Reading nanobody edits against a MazEF toxin

The target is the mRNA-degrading endonuclease toxin of a MazEF toxin-antitoxin module from Actinomycetes.

Target sequence: MTKFARGQVWRADVPFNDEPAAGKYRPVVVIGISKFGNDEDGVLLVVPVTSFGDGGSPRNGDVVIDDHSQAGLKGRSWARARRLWGLSPRALDAQKGSTGTVSPEVMSAILTEVEKLF

Starting nanobody, numbered sequentially along the chain: QVQLVESGGGLVQPGRSLRLSCAASGYIDIIIRSAWYRQAPGKQRELVASIGILGRTNYADSVKGRFTISRDNGKNTVYLQMNSLKPEDTAVYYCNVRPFDYWGQGTQVTVSS

Structure prediction before any mutation:
């Protein structure tokens, strides 16, 4: 039984390649999991979330998260859908757990952009 | 470790049909794109057909109108219906799923008199 669901937002303690300063908490949207046995040994697929408050703006392929409260985000944000990343579930903050979910509309938009990578 | 397993290959006469299946051992809760590739002796592996999570399909020109890729929406199974088989379709057929990038070990298809 998996405790991860598509659309959930978690915090992850993993440096993403778009931040050279490296390892810190980053919000991620769960896309899915692949496993043989228990969740902790699987591969979790995520996309990172960036806040408008960090001084950037969405680029081609990014998906704006307008309903940031539902996702457990402090402010307006976007998902970097083309930055699909594989993580160990152990990289997620299990004590905090899921902070929320993105809307079905946001999730559909993310999947549309992710599909273009393949 | 998750593995893909192809089935449905074999030896058939020209003009006959085969249906390939590809199933995963283990759990994969999302597949963005499934594909069939083939490799004949002495040639590079080539894309035969692919199908995306939104239903968009792509086919190699050499198989258009003869082959159909499909998948079971509730299951991690992908199929290749191969009709009107020709000797040039002889190859090892591999399934692949993205983004996890799992591959099967392949199933032999031989079309010969």
């Amino acid at each position: 039984m998996t405790k991860f669901a598509r659309g959930q937002v978690w915090r992850a303690d993993v440096p993403f390649n778009d931040e050279p300063a490296a390892g810190k908490y980053r919000p991620v949207v769960v896309i899915g999991i692949s496993k043989f046995g228990n969740d902790e040994d699987g591969v979790l697929l995520v996309v990172p979330v960036t806040s408008f408050g960090d001084g950037g703006s969405p680029r081609n392929g990014d998906v704006v998260i307008d309903d940031h409260s539902q996702a457990g985000l402090k402010g307006r944000s976007w998902a970097r859908a083309r930055r699909l990343w594989g993580l160990s579930p152990r990289a997620l903050d299990a004590q905090k757990g899921s902070t929320g979910t993105v809307s079905p509309e946001v999730m559909s938009a993310i999947l549309t952009e992710v599909e273009k990578l393949f | 470790q998750v593995q893909l397993v192809e089935s449905g290959g074999g030896l058939v006469q020209p003009g006959r049909s085969l249906r390939l299946s590809c199933a995963a051992s283990g759990y994969i809760d999302i597949i963005i794109r499934s594909a069939w590739y083939r490799q004949a002796p002495g040639k590079q592996r080539e894309l035969v057909a692919s199908i995306g999570i939104l239903g968009r399909t792509n086919y190699a020109d050499s198989v258009k109108g003869r082959f159909t890729i499909s998948r079971d929406n509730g299951k991690n199974t992908v199929y290749l219906q191969m009709n009107s088989l020709k000797p040039e379709d002889t190859a090892v057929y591999y399934c692949n799923v993205r983004p996890f990038d799992y591959w099967g070990q392949g199933t032999q298809v031989t079309v010969s008199s």

Every structure and outcome here is a computational prediction, and none comes from an assay.

1. Q: Binder S34, in CDR1, has no steady contact with the target. Could you tell me whether S34A improves predicted affinity? A: Yes, it improves. Alanine makes no steady contact either, so the interface does not explain the gain; losing the hydroxyl may suit the nanobody's own fold. S34A joins the parent sequence, the best design so far.

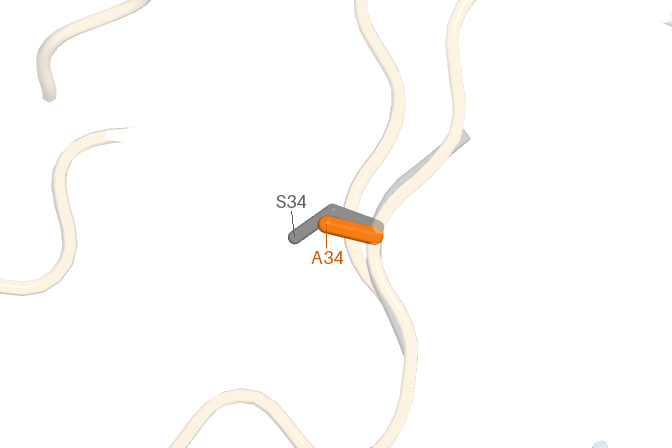
S34A, with no target residue near enough to draw; close-ups show old side chains gray, new ones orange and target residues blue. Throughout, dashed lines are the polar contacts of just the one model drawn; the description keeps to bonds found in a majority of the models.

2. Q: Binder R56, in CDR2, forms a salt bridge with target E115. After R56A, does predicted binding go down? A: No, it stays about level. Alanine gives up the contact, which suggests that this charge pair adds little. The parent sequence keeps R56.

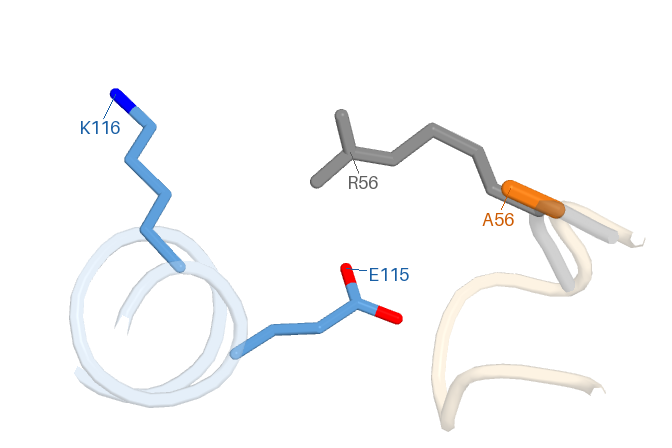
R56A beside target E115 and K116.

3. Q: Binder F100, in CDR3, rests against target I33, S34, V43 and L45. Does F100E improve predicted binding? A: No, it makes it far worse. Glutamate touches only target F36, the pose shifts, and binder Y27 and D29 lose backbone hydrogen bonds. A carboxylate probably cannot replace a ring on this largely nonpolar patch.

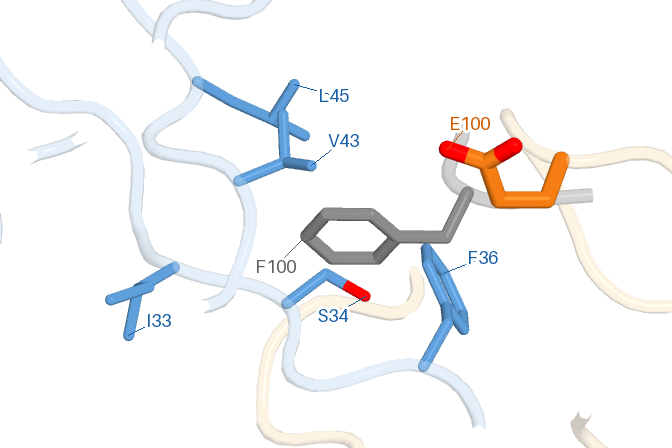
F100E with target I33, S34, F36, V43 and L45.

4. Q: F100L puts leucine in place of the same ring, over target I33, S34, V43 and L45. Is this mutant predicted to bind more strongly than the parent sequence, or more weakly? A: More weakly. Leucine only grazes target S34, and binder Y102 loses its hydrogen bond to that serine. Being hydrophobic seems insufficient here without the ring's reach and flat shape.

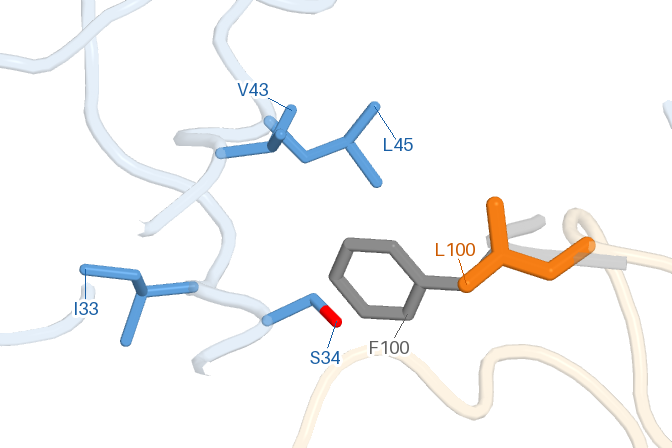
F100L with target I33, S34, V43 and L45.

5. Q: Binder I30, in CDR1, leans on target R6. Could I30D boost binding? A: No, it is predicted to reduce binding sharply. Aspartate lies against target G32, I33 and L45 and hydrogen-bonds to target S34. The new bond likely cannot repay the cost of stripping water from a charge among nonpolar groups.

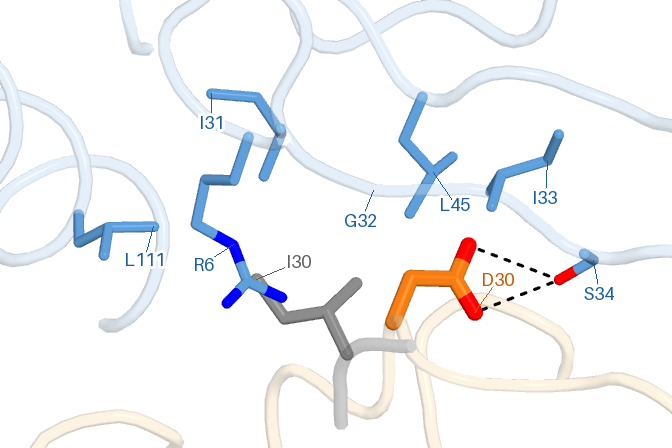
I30D amid target R6, I31, G32, I33, S34, L45 and L111.

6. Q: Binder I32, in CDR1, nestles against target V114, E115 and F118. Does I32N push predicted affinity up or down? A: Far down. The mutant has no reliable modelled placement, so its contacts cannot be read. Asparagine is similar in size but polar, which suggests that the site needs a hydrocarbon side chain.

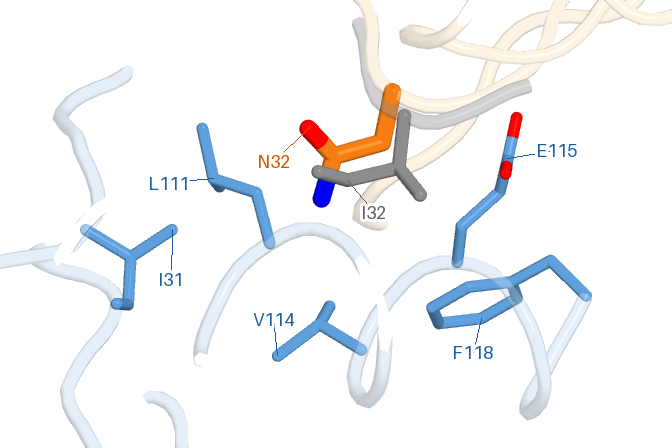
I32N overlaid on the earlier pose, near target I31, L111, V114, E115 and F118.

7. Q: Binder L54, in CDR2, touches target T112 and E115, and its backbone hydrogen-bonds to E115. Can you say whether L54M improves predicted affinity? A: Yes, it does. Methionine keeps those contacts and adds target S108 and L111, probably because its longer, flexible chain can follow the helix. Binder I30 also moves onto target G32, I33 and L45, while binder R33 loses its salt bridge to E115. L54M is carried forward.

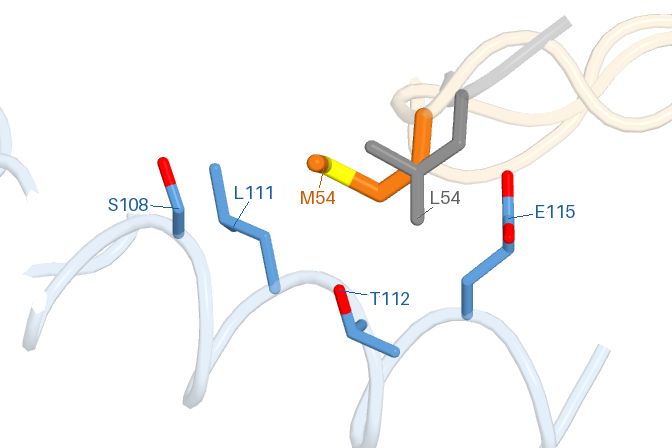
L54M along target S108, L111, T112 and E115.

8. Q: Binder I53, in CDR2, contacts target L111 and makes a backbone hydrogen bond to target E115. Does predicted binding fall after I53Y? A: Yes, steeply. Tyrosine keeps both interactions, so its own contacts do not explain the drop. Its bulk may displace CDR1: binder Y27 and I30 leave target I33, although binder D29 gains a salt bridge to target R6.

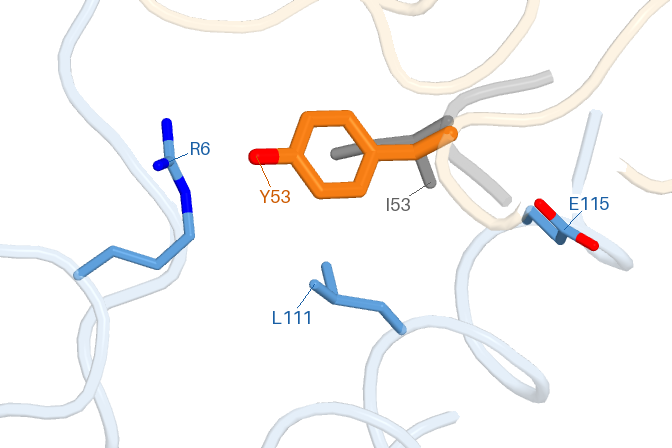
I53Y with target R6, L111 and E115.

9. Q: In the current parent sequence, binder F100 lies against target S34 and V43. Does F100T improve predicted binding? A: No, it makes it worse. Threonine meets only target F36, and binder Y27 and D29 again lose backbone hydrogen bonds. A short side chain probably leaves the ring's place unfilled, loosening CDR1 as well.

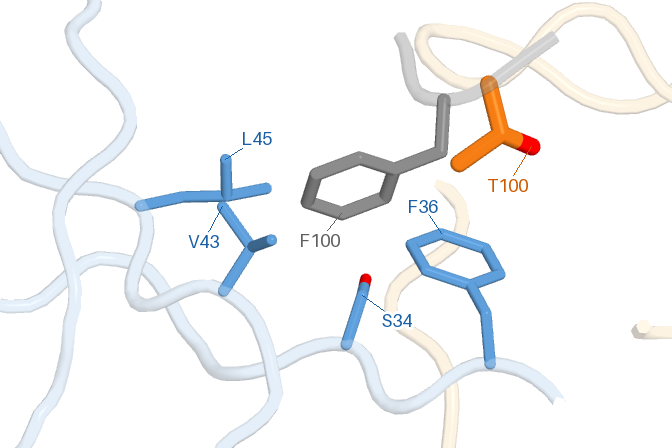
F100T with target S34, F36, V43 and L45.

10. Q: I32E places a charge where binder I32 meets target V114, E115 and F118. Is the mutant a stronger or weaker predicted binder? A: A much weaker one. As with asparagine, the modelled complex settles into no dependable arrangement. Burying a polar group is the likely shared problem, and repulsion from target E115 may add to it.

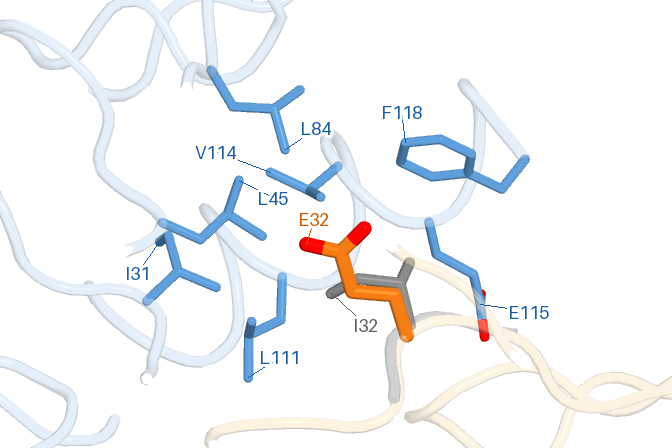
I32E overlaid on the earlier pose, near target I31, L45, L84, L111, V114, E115 and F118.

11. Q: Binder I30 now sits against target I31, G32, I33 and L45. Could I30V boost binding? A: Yes, a gain is predicted. Valine keeps the same partners with one carbon fewer, while binder Y27 gains target T2 and binder M54 loses target T112. The smaller nonpolar group may let CDR1 seat more comfortably. I30V enters the parent sequence.

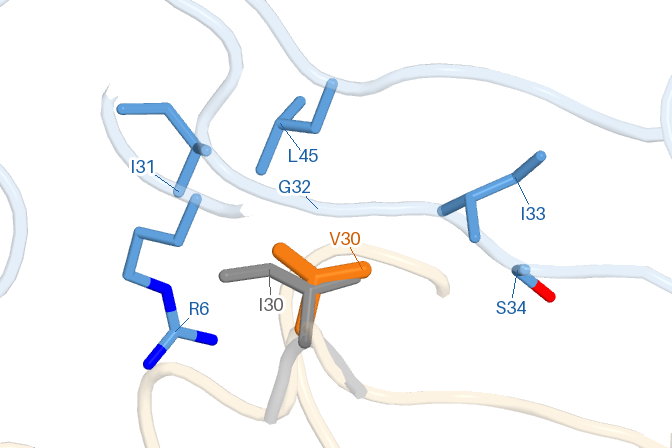
I30V amid target R6, I31, G32, I33, S34 and L45.

12. Q: Binder I28, in CDR1, touches target S34. Would I28L move predicted affinity up or down? A: Neither direction, it seems. Leucine makes the same contact, so the position of the branch probably matters little. I28 stays.

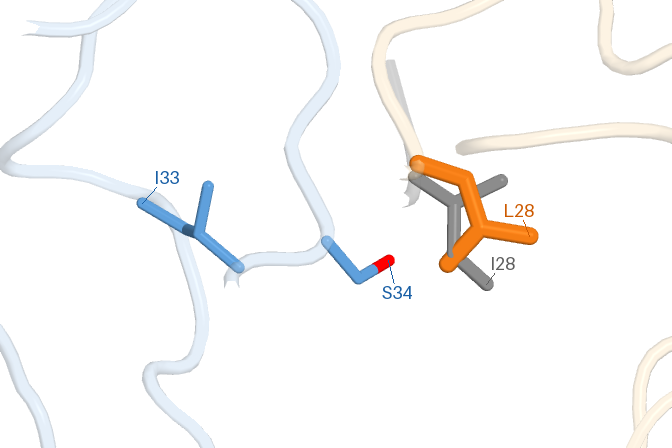
I28L beside target I33 and S34.

13. Q: Binder R33, in CDR1, lies against target F118 and hydrogen-bonds to its backbone. Could you tell me whether R33L improves predicted affinity? A: No, it holds about steady. Leucine loses the hydrogen bond but still touches F118, suggesting that nonpolar contact is enough here. R33 is retained.

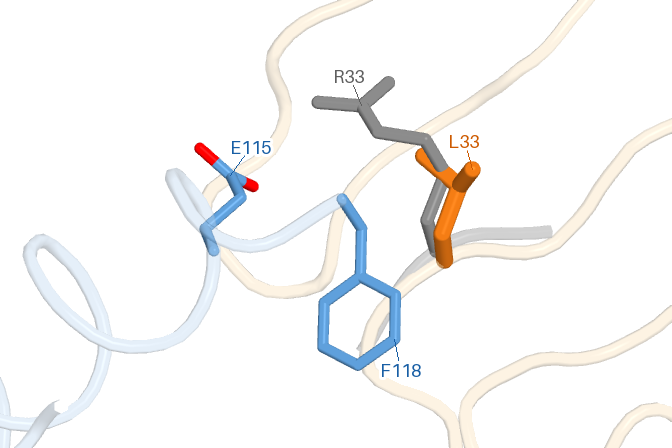
R33L beside target E115 and F118.

14. Q: I32V shortens the binder side chain that contacts target V114, E115 and F118. Does predicted binding go down? A: No, it stays roughly level. Valine lets go of E115 but keeps V114 and F118. Set beside asparagine and glutamate, this suggests that the two hydrophobic contacts are what count. The parent sequence keeps I32.

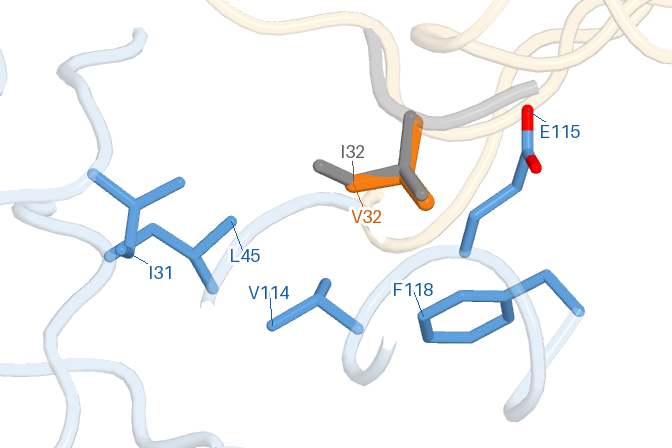
I32V with target I31, L45, V114, E115 and F118.

15. Q: F100N puts an amide where the binder's ring covers target S34 and V43. Does it improve predicted binding? A: No, it makes it far worse. Asparagine hydrogen-bonds to target S34 and touches F36 but leaves V43, and binder Y27 loses its backbone bond to target K35. All the replacements at this position lose V43, which points to a need for the ring's broad surface.

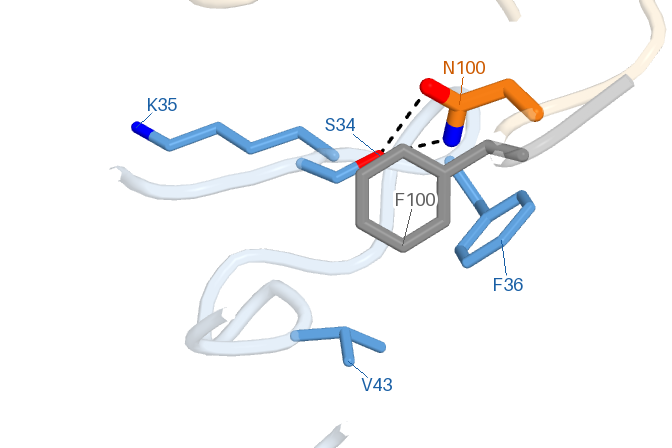
F100N with target S34, K35, F36 and V43.

16. Q: Binder P99, in CDR3, fits against target L45 and F118. Which describes P99S better, stronger or weaker predicted binding? A: Much weaker. Serine keeps F118 but loses L45, and binder V30 slips off target I31. Proline probably supplies both a nonpolar surface and a stiff backbone for the loop; this mutant cannot separate the two roles.

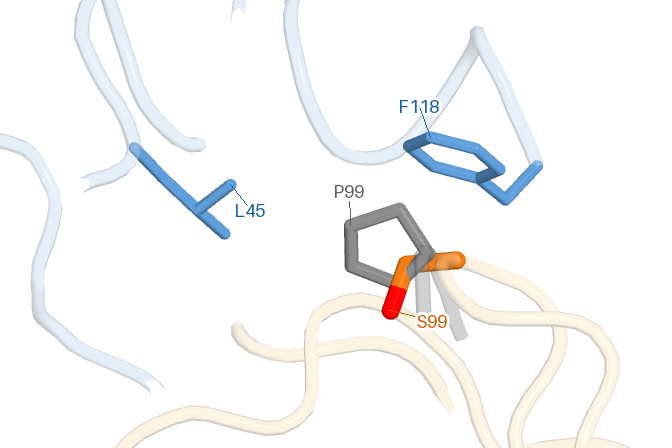
P99S beside target L45 and F118.

17. Q: Binder V30 contacts target I31, G32, I33 and L45. Could V30T boost binding? A: No, it is predicted to reduce it. Threonine has nearly valine's shape, yet holds on to L45 alone. Trading a methyl for a hydroxyl likely costs because the site is nonpolar, in keeping with the aspartate result. V30 stays.

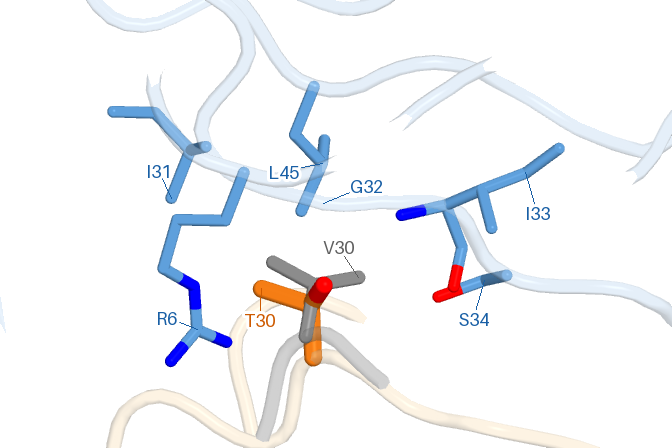
V30T amid target R6, I31, G32, I33, S34 and L45.

The best design carries I30V+S34A+L54M. It is predicted to bind far better than the starting nanobody, with a confidently modelled interface.

Final sequence: QVQLVESGGGLVQPGRSLRLSCAASGYIDVIIRAAWYRQAPGKQRELVASIGIMGRTNYADSVKGRFTISRDNGKNTVYLQMNSLKPEDTAVYYCNVRPFDYWGQGTQVTVSS

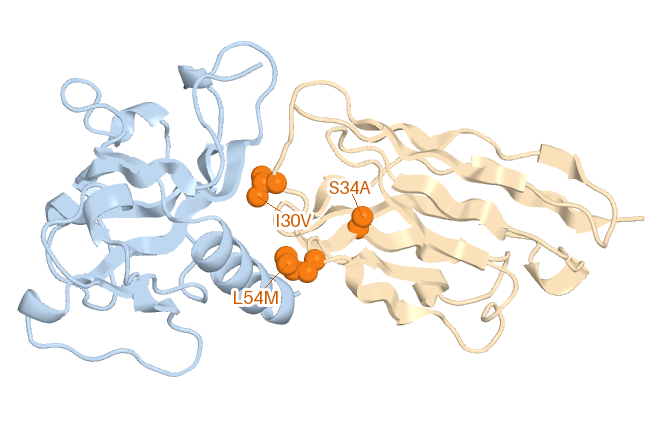
The whole final complex, with the target pale blue, the binder pale orange and side chains that differ from the start as orange spheres.

The predictions favor a binder that covers the target's strands, around I31, I33, V43 and L45, and the region from L111 to F118 with well-fitted nonpolar side chains. That means a small branched hydrocarbon at binder position 30, ideally valine, isoleucine or valine at 32, proline at 99 and phenylalanine at 100. Against the target's helix, they favor isoleucine over tyrosine at binder 53 and methionine over leucine at 54. Alanine is preferred at binder 34, though it makes no steady contact.

Backbone hydrogen bonds accompany this packing, from binder Y27 and D29 to target K35, I33 and R6, and from binder 53 and 54 to target E115. The binder's arginines at 33 and 56 each appear dispensable, and position 28 accepts leucine. The modelled outcomes argue against polar or charged side chains at binder 30, 32, 99 and 100, even where they add a hydrogen bond, and against a smaller side chain at 100 or a bulky ring at 53.